Designing a minibinder against a bacterial Gfo/Idh/MocA family protein, one mutant at a time

Target, a Gfo/Idh/MocA family protein from bacteria (possibly a single domain of it): MPPIKTALLAYGLSGKFFHAPFLAANEGFELYAVLERNNQKAKHDFPDVKSFASLEELLVDESIELVVVNTPNNTHFELAKQCLLAKKHILLEKPATANRKNFWN

Starting minibinder, 74 residues: MSAKAKYYLEKMYKDIDEEFKDLSEEEREKFKRIVKYGMEQAAKGPLAVPQENAEIHNKSGGKIKDFSLDELNQ

Structure prediction before any mutation:
């Protein structure tokens, strides 16, 4: 089975430490693309990743099968709606408030 | 753990030390254990993420309930 080409919608703490490396290390998945509006930090860690500056351009890429919505929670509904309309599977990151509290305690 | 997972873990360990200097050494070591555990759980299951941190919806909008993090022992 070919790996699932996966895109991240953000590359902050969550994308860098809790999504991108896990995707890159898993043979069932391919870290294929990242949405970054201002700079291309992900390419420093993953030189072959495809960087998009707009969600619209990312969503028309027919190779992308799964989209990770790892953005702030208040963006999840609208972003999930756009991804589903573009026929992408989505992974919605759950609120990490309790996890971050435990993480730093 | 695969060679790829070990490679990415070592990269993350270096980044934690470089990017979180405001944390104590003990706090950075805890961070490293958390990402190692996450990598181990992500490598064992059908997802590249501990499912307790996420939910998956197929492209028709249905939630995929059978992705369980219980098997991964989050």

The target's site is mostly greasy. Its helices offer L13, F17, F18, P21, F22, L23, A24 and A25, with F103 and W104 close to the chain's end, while K16 and D45 add charge. Beside them runs an exposed strand, H89 to E93.

The starting binder covers the helices with two of its own. Helix 1 brings Y8, M12 and I16, plus K11, D15 and E19 for salt bridges; helix 2 brings F31, I34, V35 and M39. Further along, binder residues N53, E55 and H57 pair backbone to backbone with the target strand. Every structure and every binding effect described here was computed, not measured in a lab.

What happens with M12D/G61I? M12 sits in binder helix 1 against target F17 and P21. G61 is in a loop and only grazes target L84.

Prediction: this mutant is a far poorer predicted binder, so the starting design remains the best design so far. The model finds no trustworthy placement on the target, leaving no new contacts to read. An acid facing F17 and P21 is a likely problem, but the share of G61I can't be separated.

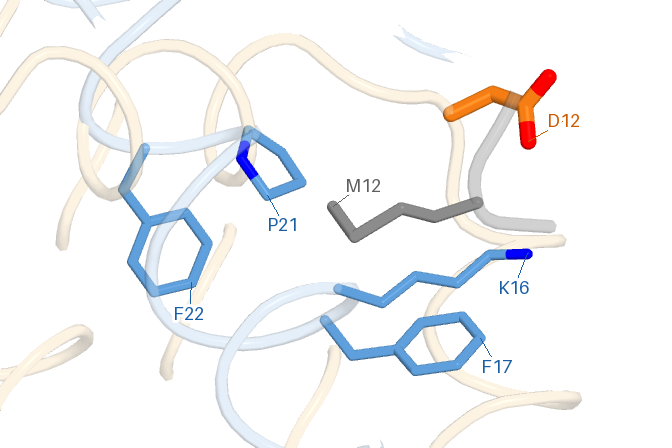
Close-up of M12D, laid onto the earlier design's pose, with target residues K16, F17, P21 and F22. Throughout, dashed lines are the polar contacts of just the one model drawn; the text counts only contacts that most of the models share.

What about F31I/K59D? F31, in binder helix 2, touches target L13, F17, F18, F103 and W104. K59, in a loop, lies along target K87, K88 and H89, and its backbone hydrogen-bonds to H89.

Prediction: affinity is expected to be sharply reduced, and the best design so far is unchanged. Again the pose can't be trusted. Isoleucine lacks the aromatic ring that F31 sets among the target's rings, which may matter, though K59D changes a charge at the same time.

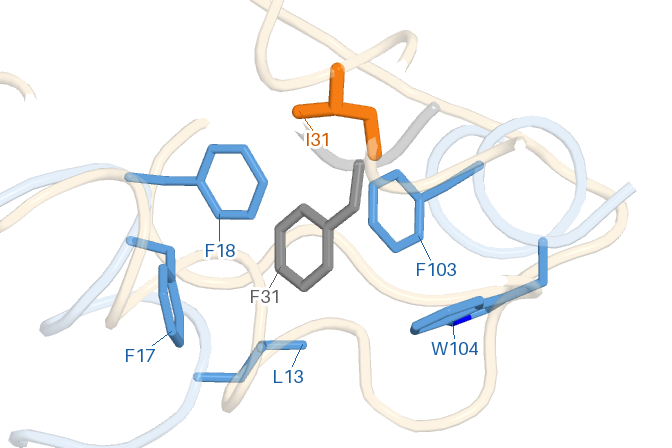
Close-up of F31I, laid onto the earlier design's pose, with target residues L13, F17, F18, F103 and W104.

Does F31L/A42S do any better? Leucine is another greasy replacement for F31. A42, further along helix 2, touches target F22, and its backbone hydrogen-bonds to N26.

Prediction: no, this is also a far poorer predicted binder, and it is set aside. No reliable pose emerges. The missing ring is again a plausible reason, but A42S adds a polar group near F22, and the two effects are not isolated.

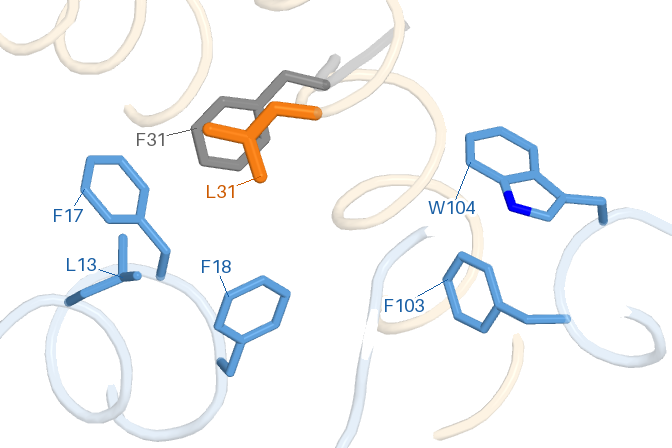
Close-up of F31L with target residues L13, F17, F18, F103 and W104.

Can G61 take the smallest possible side chain, in G61A? The glycine has only a marginal contact with target L84.

Prediction: a large loss of affinity is expected, and the best design so far stays put. With no dependable pose, the contacts don't explain why one methyl group costs so much. Perhaps the loop relies on glycine's backbone freedom.

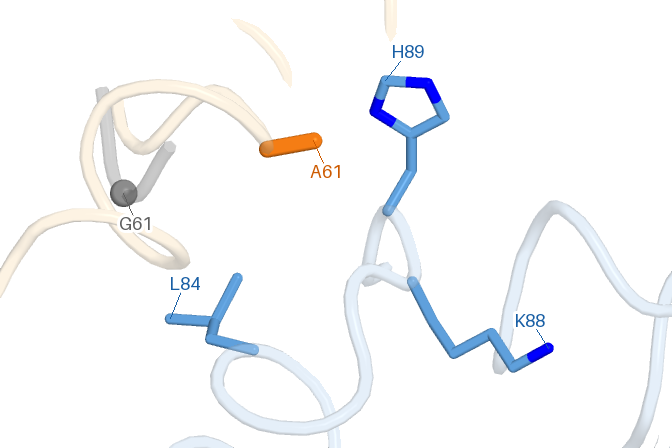
Close-up of G61A, laid onto the earlier design's pose, with target residues L84, K88 and H89.

What does A48P do? A48 lies in the loop after helix 2 and touches target F22, L23, N26 and F29.

Prediction: the mutant is a better predicted binder and becomes the best design so far. P48 keeps L23 and F29 and adds L91, while K4 and Y8 lose contact with A25, and F31 with L13. Since contacts are lost as well as gained, the benefit may come from proline's rigidity in the loop.

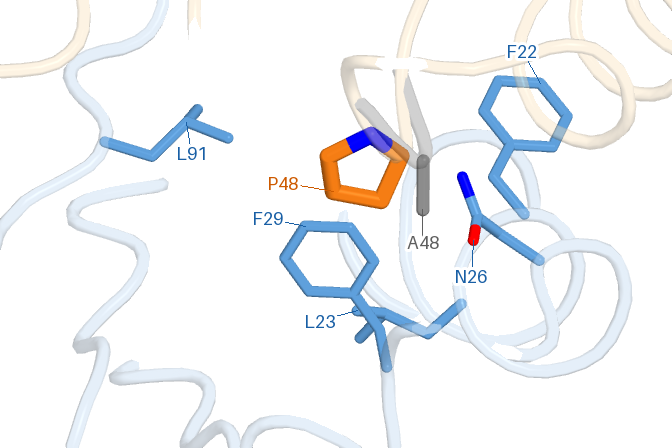
Close-up of A48P with target residues F22, L23, N26, F29 and L91.

Could an aromatic residue replace M39, in M39Y? This helix 2 methionine rests against target P21, F22 and A25.

Prediction: affinity is expected to fall steeply, so A48P remains the best design so far. Y39 still meets F22 and A25 but loses P21, and A42's backbone loses its hydrogen bond to N26. F31 regains L13, without rescuing the mutant. Tyrosine is bulkier and less flexible than methionine, and probably suits this spot less well.

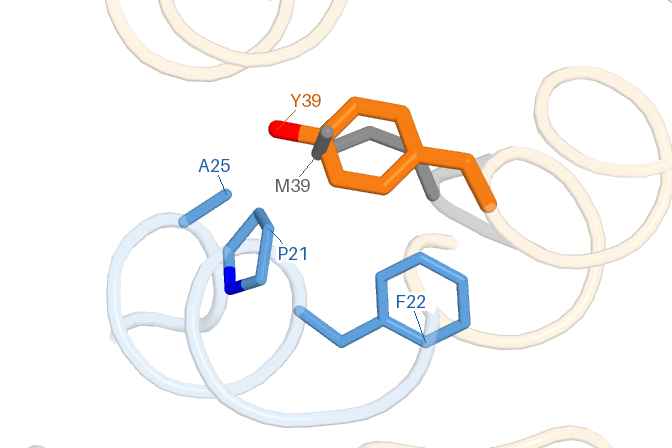
Close-up of M39Y with target residues P21, F22 and A25.

Is there room for a larger residue next door, in G38L? G38 barely reaches target F22.

Prediction: affinity hardly changes, and the mutation is not carried forward. L38 now covers F18 and F22, and K4 forms a salt bridge with target E27. Against that, I34 loses F18, K11 loses its contact with D45, and A42's backbone hydrogen bond to N26 goes. The gains and losses seem to offset each other.

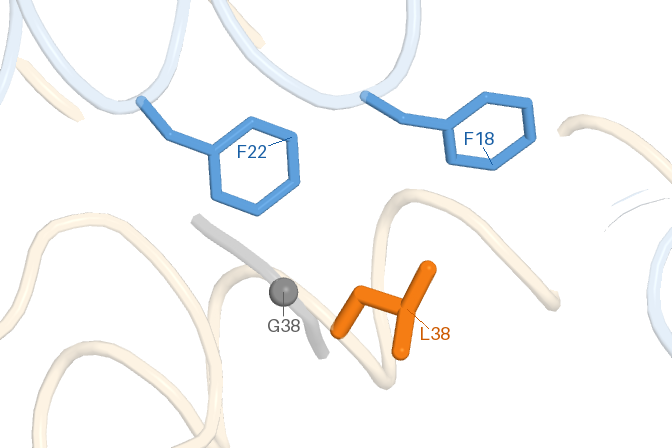
Close-up of G38L with target residues F18 and F22.

How much does the ring of F67 matter, tested by F67L? F67 sits in a loop near the binder's end, against target I4 and F29.

Prediction: very little, as the mutant is about equal to the best design so far, which is kept. L67 has no lasting target contact, probably because it is smaller, while F31 gains W104. This edge contact appears to be dispensable.

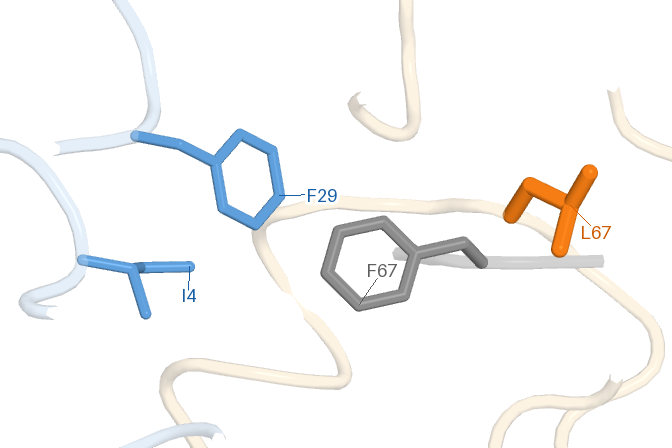
Close-up of F67L with target residues I4 and F29.

What if helix 2 gains two positive charges, in F31K/A42K? F31 now touches target F17, F18 and F103; A42 touches F22 and hydrogen-bonds to N26 through its backbone.

Prediction: a far poorer predicted binder, not carried forward. The model offers no credible pose. Charged lysines are a poor match for a patch of phenylalanines, though which of them does more harm is unknown.

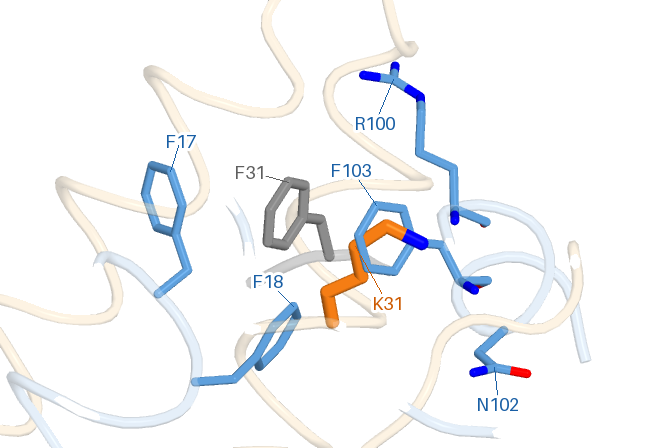
Close-up of F31K, laid onto the earlier design's pose, with target residues F17, F18, R100, N102 and F103.

What does L23W/P46G change? L23, in the loop between the helices, touches target W104. P46, in the loop after helix 2, only skims N26 and F29.

Prediction: the pair is expected to enhance affinity, and both mutations join the best design so far. W23 stays on W104, and G46 remains marginal. Y8 gains P21 and A25, and F31 gains L13, while A42's backbone hydrogen bond to N26 and P48's contact with L91 are lost. Tryptophan's larger aromatic surface may help beside W104, but the pair was never split.

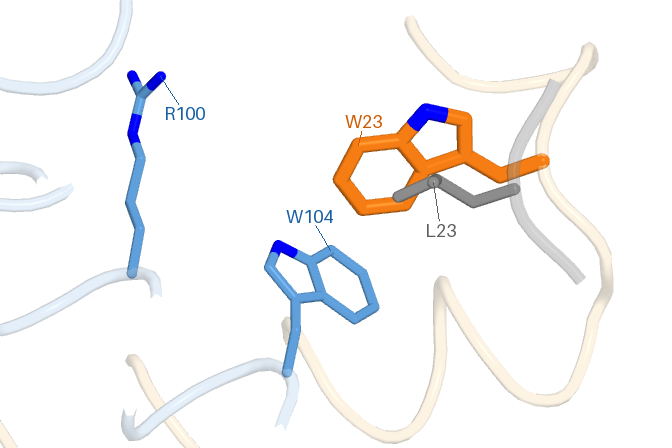
Close-up of L23W with target residues R100 and W104.

Can K30 have its charge reversed, in K30E? This helix 2 lysine lies along target F103 and W104, and its side chain hydrogen-bonds to the backbone of F103.

Prediction: the result is roughly level, and the best design so far is kept. E30 makes no steady contact, and E27 lets go of W104. In exchange, I34 reaches W104, P48 reaches L91 and V49 reaches H19, which may make up the difference.

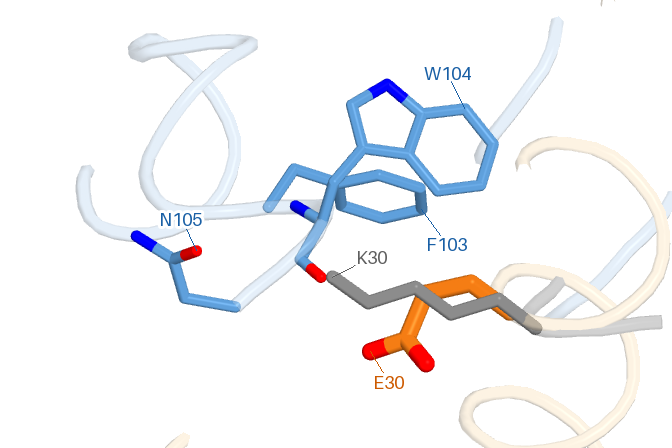
Close-up of K30E with target residues F103, W104 and N105.

How about reshaping two greasy positions with M12I/V35Y? M12 touches target F17 and P21; V35, in helix 2, touches F18.

Prediction: much weaker binding is expected, and the mutant is dropped. I12 keeps F17 but loses P21. Y35 touches F17 and F22, and its side chain hydrogen-bonds to the backbone of F17. Meanwhile Y8 loses P21, E19 loses its salt bridge with K16, and E27 loses W104. The bulkier tyrosine may disturb its neighbors, but the two mutations can't be told apart.

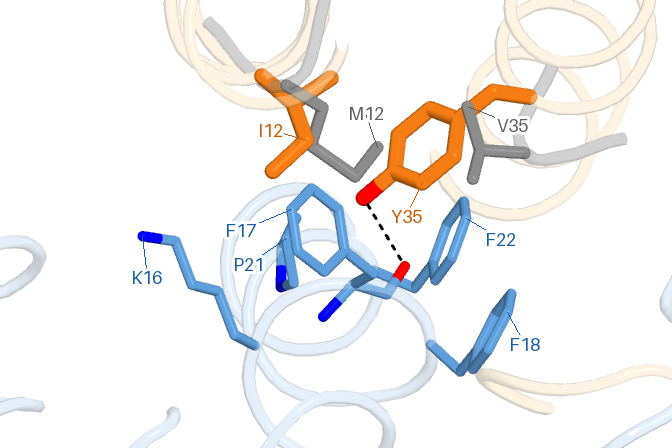
Close-up of V35Y and M12I with target residues K16, F17, F18, P21 and F22.

Does helix 2 accept a proline, in E27P? E27 touches target W104.

Prediction: it is a poorer predicted binder, and the best design so far stands. P27 has no lasting contact, and F31 loses F103. Proline's shorter side chain probably fails to reach W104.

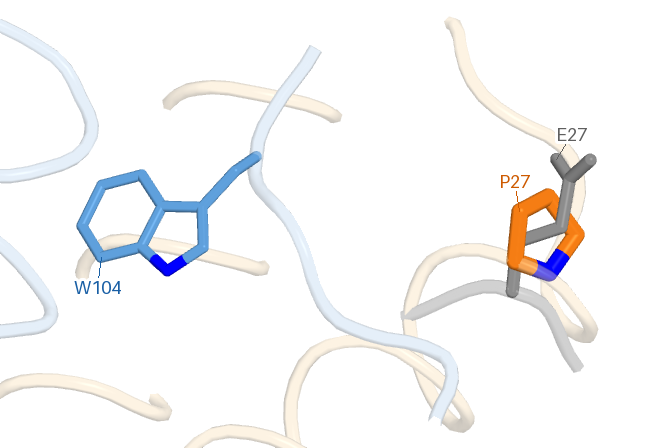
Close-up of E27P with target residue W104.

What about a residue away from the interface, in D66N? This loop aspartate has no steady target contact.

Prediction: the mutant is a better predicted binder and becomes the best design so far. N66 makes no steady contact either, so the contacts don't explain the gain. The mutation does remove a negative charge, which may matter indirectly.

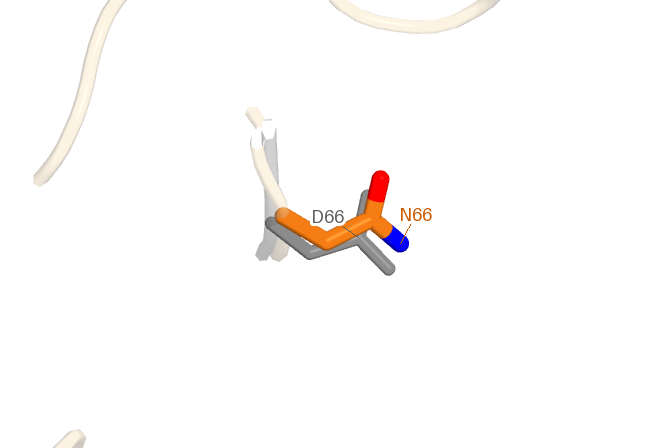
Close-up of D66N, with no target residue close enough to be drawn.

What happens with Y8D/E52Q? Y8, in helix 1, touches target P21, A24, A25 and F46. E52, in a loop, barely meets K94.

Prediction: affinity is expected to drop severely, and neither mutation is kept. D8 holds no steady contact and the whole pose shifts. Q52's side chain hydrogen-bonds to the backbone of W104 and N105, yet E19 loses its salt bridge with K16. A small acid is a poor stand-in for an aromatic ring on this greasy surface, though E52Q may contribute.

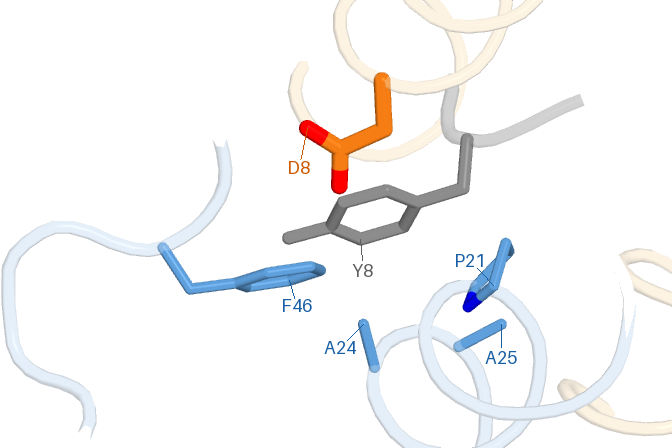
Close-up of Y8D with target residues P21, A24, A25 and F46.

Would K30 do better as a greasy residue, in K30L? Its side chain now hydrogen-bonds to the backbone of both F103 and W104.

Prediction: no, the mutant is a far poorer predicted binder and is not carried forward. L30 only grazes F103; E27 loses W104, and A42 loses F22. Losing the hydrogen bonds can't be the whole story, because K30E lost its own at little cost. Perhaps a polar side chain is tolerated here where a poorly buried greasy one is not.

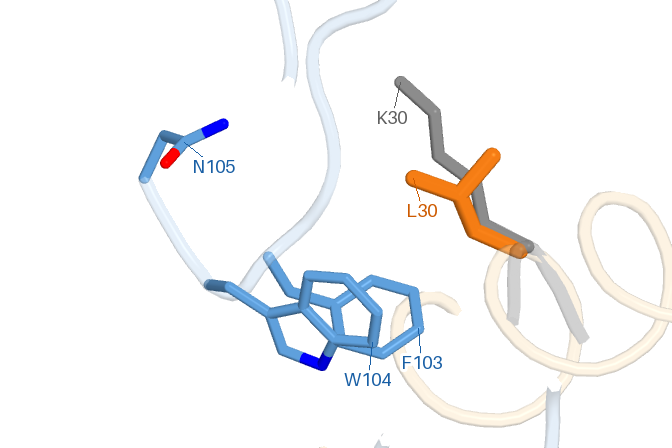
Close-up of K30L with target residues F103, W104 and N105.

The best design overall carries A48P, L23W, P46G and D66N, and is predicted to bind far better than the starting design: MSAKAKYYLEKMYKDIDEEFKDWSEEEREKFKRIVKYGMEQAAKGGLPVPQENAEIHNKSGGKIKNFSLDELNQ

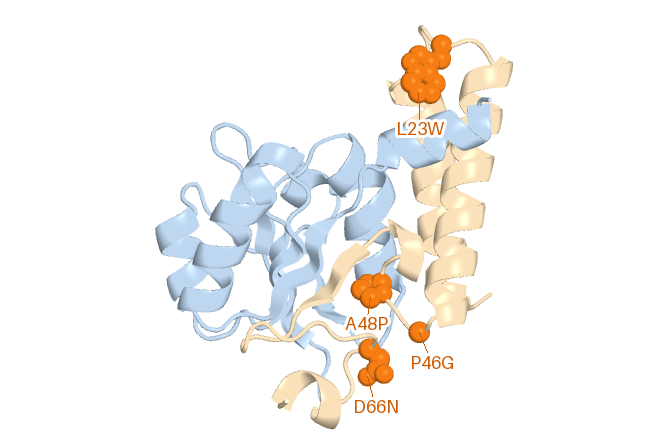
The whole final complex, target in pale blue and binder in pale orange, with the side chains that differ from the start as orange spheres.

What does this target want from a binder? The predictions favor a greasy helical face: Y8, M12 and I16 from helix 1, and F31, I34, V35 and M39 from helix 2, set against the target's F17, F18, P21, F22 and A25. Position 31 looks best as phenylalanine, since isoleucine, leucine and lysine all did far worse, though each came with a second mutation. M39 is clearer, because tyrosine failed there alone. Acids at 8 and 12 also look unwise, with the same caution about paired mutations.

Around that core, the models keep K11 near target D45, and D15 and E19 near K16, while N53, E55 and H57 pair with the target strand; none of these was mutated. K30 tolerates glutamate but not leucine, and E27 should not become proline. G61 is best left as glycine.

The loops offer room to improve. Proline at 48 is favored, and so is tryptophan at 23 combined with glycine at 46, although W23's contact with W104 is not among the steady ones in the final model. D66N helps for reasons the contacts don't show. G38L and F67L change little, so those positions look like poor places to seek large gains.